# Side-chain changes in a minibinder for twinfilin

The target is the ADF-H domain of twinfilin from Anopheles gambiae.

Target sequence: QTGIKANAELLKFFGKCKDGKTRVLKVSIENEELRLVSHSDVKRDWEKDYDTLVRPLIEESTPCYILYRLDYKIPTGYAWLLMSWVPESATVRQKMLYASTKATLKLEFGSGHIKEELNATSKEETTLQGYQKHKV

Starting binder sequence: MLSREEVDDIVEDFFELLLKQGVDTYEEMLAMIYEFFEEFYPDVLKREIEAAFNRQWREVMGNQ

Folding the sequences together gives this model.
Amino acid sequence: QTGIKANAELLKFFGKCKDGKTRVLKVSIENEELRLVSHSDVKRDWEKDYDTLVRPLIEESTPCYILYRLDYKIPTGYAWLLMSWVPESATVRQKMLYASTKATLKLEFGSGHIKEELNATSKEETTLQGYQKHKV
Amino acid sequence: MLSREEVDDIVEDFFELLLKQGVDTYEEMLAMIYEFFEEFYPDVLKREIEAAFNRQWREVMGNQ
Repeated sequence: QTGIKANAELLKFFGKCKDGKTRVLKVSIENEELRLVSHSDVKRDWEKDYDTLVRPLIEESTPCYILYRLDYKIPTGYAWLLMSWVPESATVRQKMLYASTKATLKLEFGSGHIKEELNATSKEETTLQGYQKHKV
Repeated sequence: MLSREEVDDIVEDFFELLLKQGVDTYEEMLAMIYEFFEEFYPDVLKREIEAAFNRQWREVMGNQ
């Protein structure tokens, strides 16, 4: 069994980040595991935080997952957005890895917390405007 | 535009990766492969994807 799973640090942070202070975290696949790259706390409401906190996390040619806390609540706490940033310039292998590992990430984070998903392949899709266009 | 050979190669590689990730039902694998192509290679026809998938399914799963 060689499936990619969250390392211990990421699993621990998945529990911690639901404490109401964390706005966003960046996750990547490296060395065949899901890893925590960085995170940022809530500064303003979720719409005002979006572009300022997400934009610095997006690297033009490097895929990642973004878990972004929305401000509305559900029975399990706050609702989260999962963004899969896989740029068109990514290699076929990177595209496959991120497409195939997303389900594991959702399961390990807690599928019930993720209420919205967005697949972004261009930088425009990673903006608040891009999120709004995806919804409608 | 992807050639038929390139589509076959992608499906083979993704099939193997999905098995390693624990995805092993016909319906779930095919759905994920369709979603992959819709996102990254939307010009590839679903019929071509399904044909490549069915060839790989028969070869790997054997009795399904």

All structures and effects on binding described here are computed by a model, not measured.

Trial 1. E39T shortens a glutamate in the binder's second helix that rests against target N119 and T121. The predicted effect on binding, relative to the starting design, is to improve it, and this variant becomes the running best. T39 only grazes those residues, but binder E35 gains a hydrogen bond to target N119, and binder Q21 moves a hydrogen bond from target T101 to T104. The smaller, neutral threonine may give E35 room to reach the target.

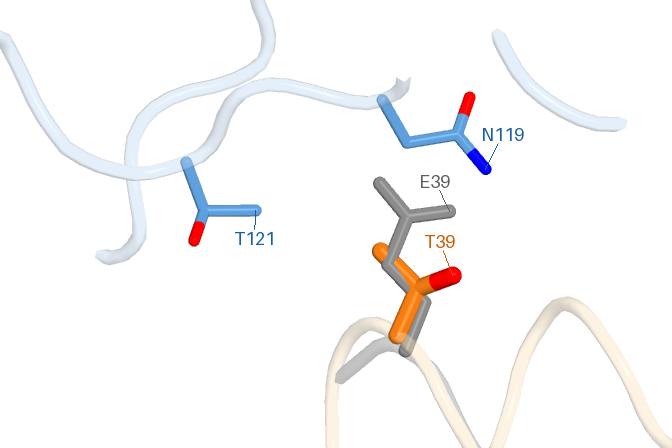
E39T beside target N119 and T121, with the old side chain in gray, the new one in orange and target residues in blue. Each close-up shows one of several predicted models, with close polar atoms joined by dashes; the discussion ignores those that don't recur across predictions.

Trial 2. D13R/M32E reverses a charge in the first helix, where D13 lies against target M96, and replaces a second-helix methionine that brushes target A99 and S100. The variant's predicted engagement with the target remains steady, so the running best stands. R13 still leans on M96, and E32 only skims A99. Both positions appear to tolerate very different chemistry, though opposing effects could be cancelling.

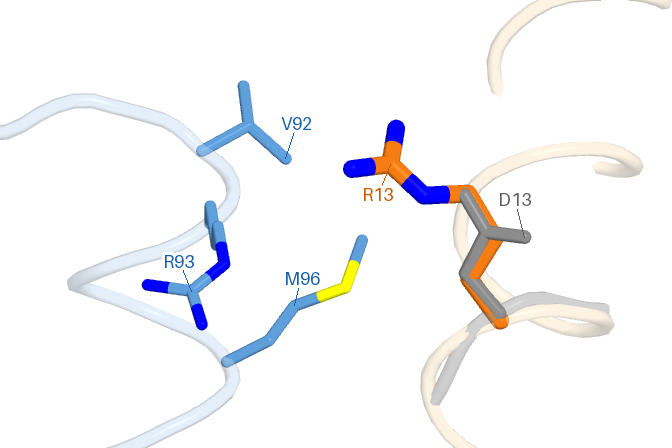
D13R with target V92, R93 and M96.

Trial 3. K20L/Q21V makes two polar first-helix residues hydrophobic. K20 hydrogen-bonds through its backbone to target T2 and G3, while Q21 bonds to target T104 and the backbone of I4. According to the structural model, the pair greatly decreases binding, and it is dropped. L20 lies against target Q1, and V21 hardly reaches target G3 and S100. Valine's side chain cannot form glutamine's hydrogen bonds, which is a plausible cause, although the mutations are not tested apart.

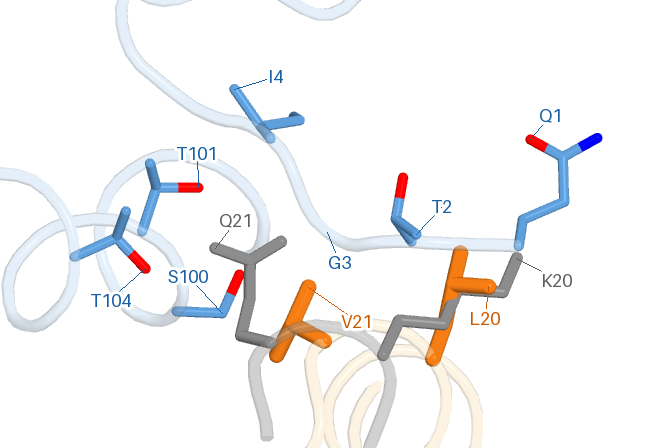
K20L/Q21V with target Q1 through I4, S100, T101 and T104.

Trial 4. I10L/D13R combines the arginine at 13 with a change to first-helix I10, which lightly touches target V92 and M96. D13 also contacts M96. With these mutations, the binder's predicted affinity climbs slightly, and both are carried forward. L10 now sits against M96, as does R13. Leucine branches farther from the backbone than isoleucine and may fit the methionine better, but the gain belongs to the pair.

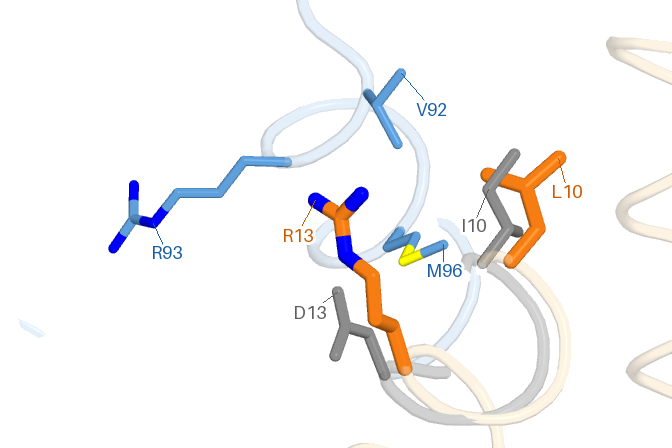
I10L/D13R near target V92, R93 and M96.

Trial 5. F40N swaps a second-helix aromatic ring, nestled against target V86, K95 and T121, for a small amide. The variant's computed affinity, set against the running best, comes out far behind, so F40 stays. The model cannot place this variant reliably, leaving no new contacts to read. Asparagine probably cannot cover the nonpolar surface offered by the valine and the lysine's carbon chain.

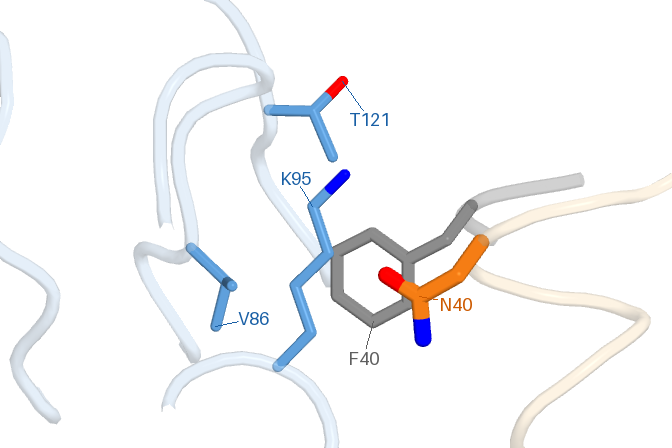
F40N with target V86, K95 and T121.

Trial 6. V23I/M32E enlarges a loop valine that has no consistent target contact and puts a charge at M32, which skims target A99, S100 and A103. The pair is predicted to make a slightly tighter binder, and it joins the running best. I23 just reaches S100 and A103, while E32 grazes A99 and A103. Such light contacts do not clearly explain the gain or show which mutation supplies it.

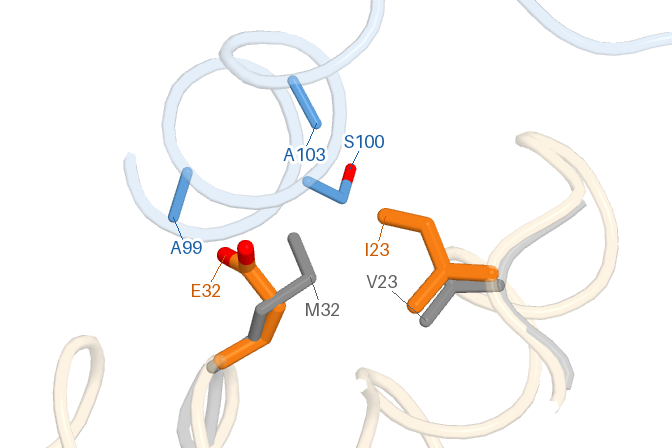
V23I/M32E beside target A99, S100 and A103.

Trial 7. L17I/E27A changes a first-helix leucine lying on target M96 and a second-helix glutamate with no lasting target contact. What this does to modelled binding is reduce it, and neither mutation is kept. I17 still meets M96, but binder Q21 gives up its packing against target I4 and its bond to T104, contacting target Q1 and S100 instead. That shift could matter, as could the loss of E27, so the cause is unresolved.

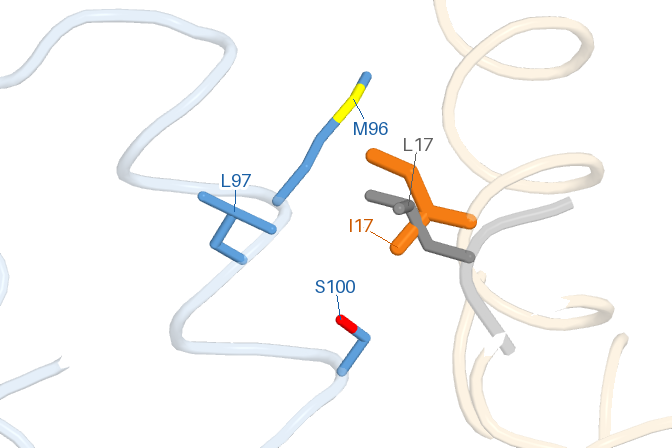
L17I with target M96, L97 and S100.

Trial 8. L10M/Y41L replaces a leucine resting on target M96 and a loop tyrosine that brushes target V92. The variant's predicted engagement with the target fades sharply, and the running best is unchanged. No dependable bound arrangement emerges. Flexible methionine may fit less well, or the tyrosine may support the binder's own structure, but this trial cannot separate the two.

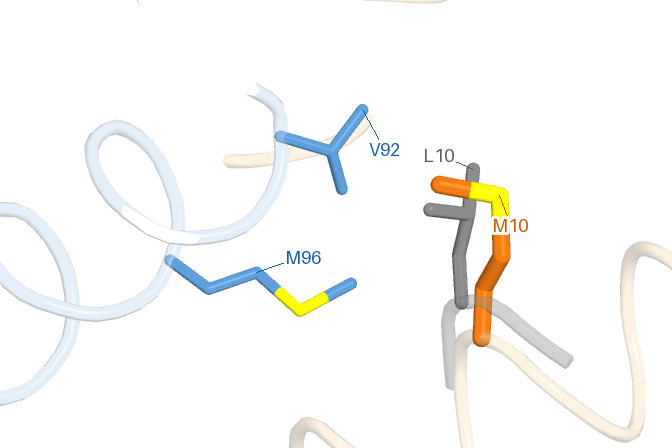
L10M near target V92 and M96.

Trial 9. Q21F puts a ring in place of the glutamine that touches target G3 and I4 and hydrogen-bonds to T104 and the I4 backbone. In the structural model, it decreases binding by a large margin, so Q21 is retained. F21 spreads over target T2, G3, I4, L97 and S100 and makes a backbone bond with G3, but both glutamine bonds are gone. Broader packing apparently cannot replace well-placed polar contacts here, which also fits the result with V21.

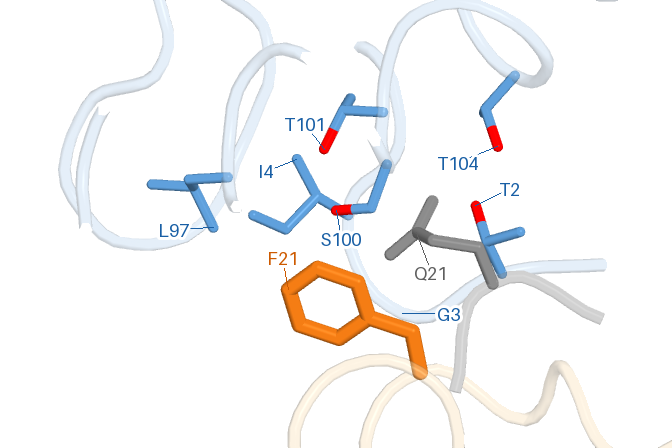
Q21F among target T2, G3, I4, L97, S100, T101 and T104.

Trial 10. Y34R changes a second-helix tyrosine that makes no stable contact with the target. Where this mutation is made, predicted affinity is preserved, and the running best keeps Y34. The arginine finds no regular partner either, suggesting that this position lies outside the working interface.

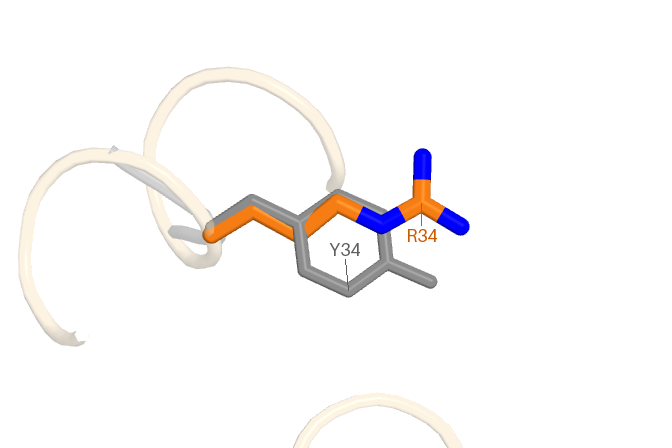
Y34R, with no target residue close enough to draw.

Trial 11. F14L/E35Q shrinks a first-helix ring covering target M96, A99 and S100, and neutralizes binder E35. That glutamate forms a salt bridge with target K102 and bonds to N119, but sits near the negative charge of target E117. The variant's modelled affinity comes out even with the running best, and it is not adopted. L14 keeps only M96, while Q35 hydrogen-bonds to K102. Relief from charge repulsion might offset the lost contacts, or both mutations may matter little.

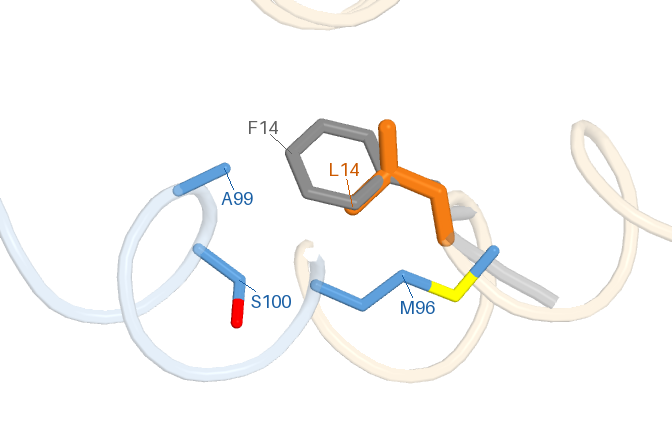
F14L with target M96, A99 and S100.

Trial 12. K20R alters a lysine whose backbone hydrogen-bonds to that of target G3. The binder is expected to be neither tighter nor looser, so K20 stays. R20 lies against target Q1 and bonds to it, while a bond that binder T39 makes to target N119 in the running best disappears. Reaching the end of the target chain seems to bring no net benefit.

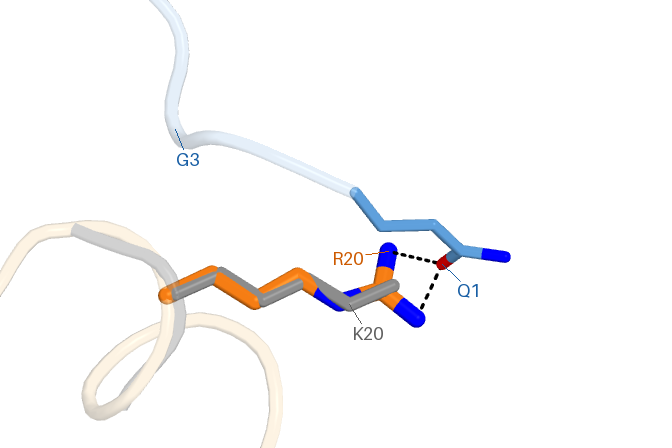
K20R beside target Q1 and G3.

Trial 13. L10F/F40W enlarges two hydrophobic residues, L10 on target M96 and F40 on target V86, K95 and T121. What this does to predicted binding is essentially nothing, and the running best holds. Both keep their partners, with F10 adding target V92 and W40 adding target E88, but binder E35 loses its salt bridge to target K102. There appears to be room for larger rings, with no overall reward.

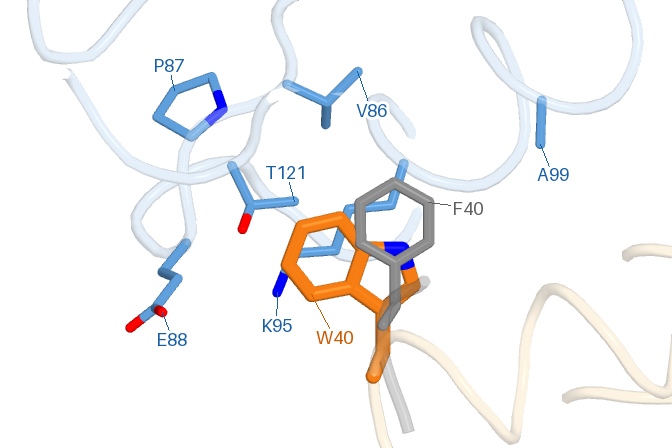
F40W among target V86, P87, E88, K95, A99 and T121.

Trial 14. L17V/Y34R shortens the leucine at 17, which touches target M96, and again replaces the noncontacting tyrosine. Modelled engagement with the target remains steady, and neither mutation is carried forward. V17 still reaches M96, and binder L10 picks up target V92. Binder Q21 loses the same contacts with target I4 and T104 as in trial 7, so that loss alone probably does not explain the earlier decline.

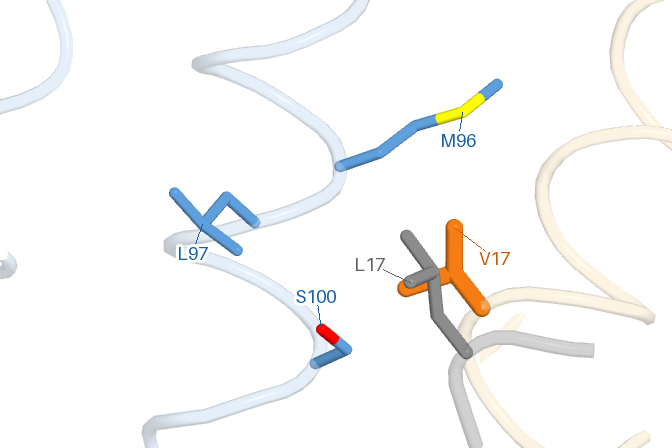
L17V with target M96, L97 and S100.

Trial 15. K20G removes the side chain from the residue whose backbone pairs with target G3. According to the structural model, binding is unaffected, and the running best stays as it is. G20 retains that bond and adds another from its backbone to target T2. This position seems to work through its main chain, which even glycine can supply.

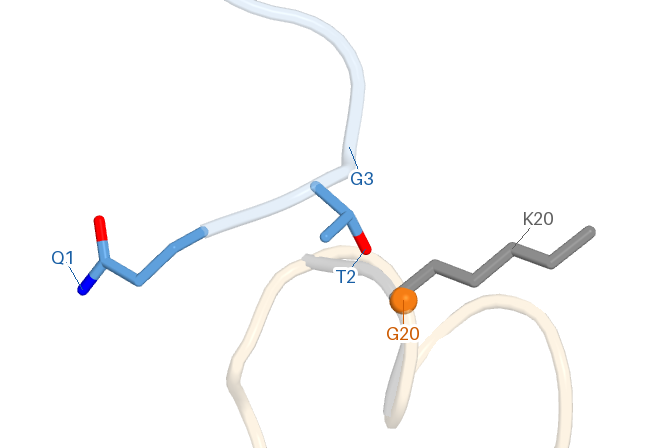
K20G near target Q1, T2 and G3.

Trial 16. K20E/F40Y reverses the charge beside target G3 and adds a hydroxyl to the ring lying on target V86, K95 and T121. With both mutations made, computed affinity is preserved, and the running best is retained. E20 keeps the backbone bond to G3, and Y40 holds V86 and K95 but not T121. This fits the inference that charge matters little at 20 and that several aromatic rings can serve at 40.

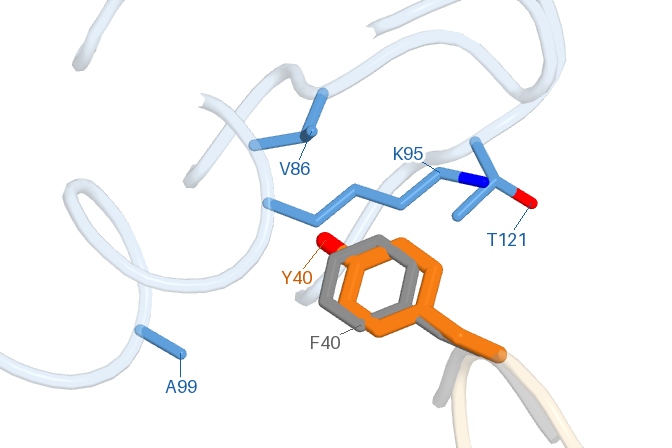
F40Y with target V86, K95, A99 and T121.

The best design overall is the one from trial 6, carrying I10L/D13R/V23I/M32E/E39T. It is predicted to bind far better than the start, and its interface is modelled with confidence.

Final binder sequence: MLSREEVDDLVERFFELLLKQGIDTYEEMLAEIYEFFETFYPDVLKREIEAAFNRQWREVMGNQ

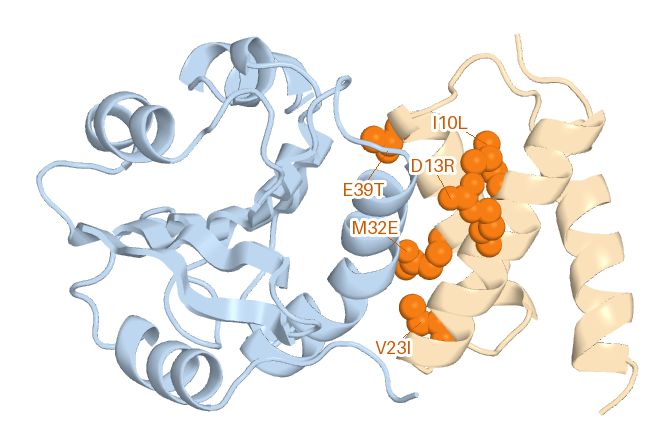
The whole final complex, with the target in pale blue, the binder in pale orange and side chains that differ from the start as orange spheres.

For this target, the predictions favor a mostly hydrophobic surface against the helix bearing K95, M96, A99 and S100. Binder L10, R13, F14, L17 and F36 surround target M96, and binder L18 covers target S100. Binder position 40 does best with an aromatic ring, whether phenylalanine, tyrosine or tryptophan.

Around that patch, they favor glutamine at binder position 21, bonding to target T104 and the I4 backbone, and threonine over glutamate at 39, beside target N119. Binder E35 pairs with target K102, although a variant with glutamine there fares as well. Binder positions 20 and 34 allow more freedom. The clearest things to avoid are a hydrophobic residue at 21 and a small polar one at 40. L10M/Y41L and, less severely, L17I/E27A are also disfavored, with the responsible mutation in each pair unknown.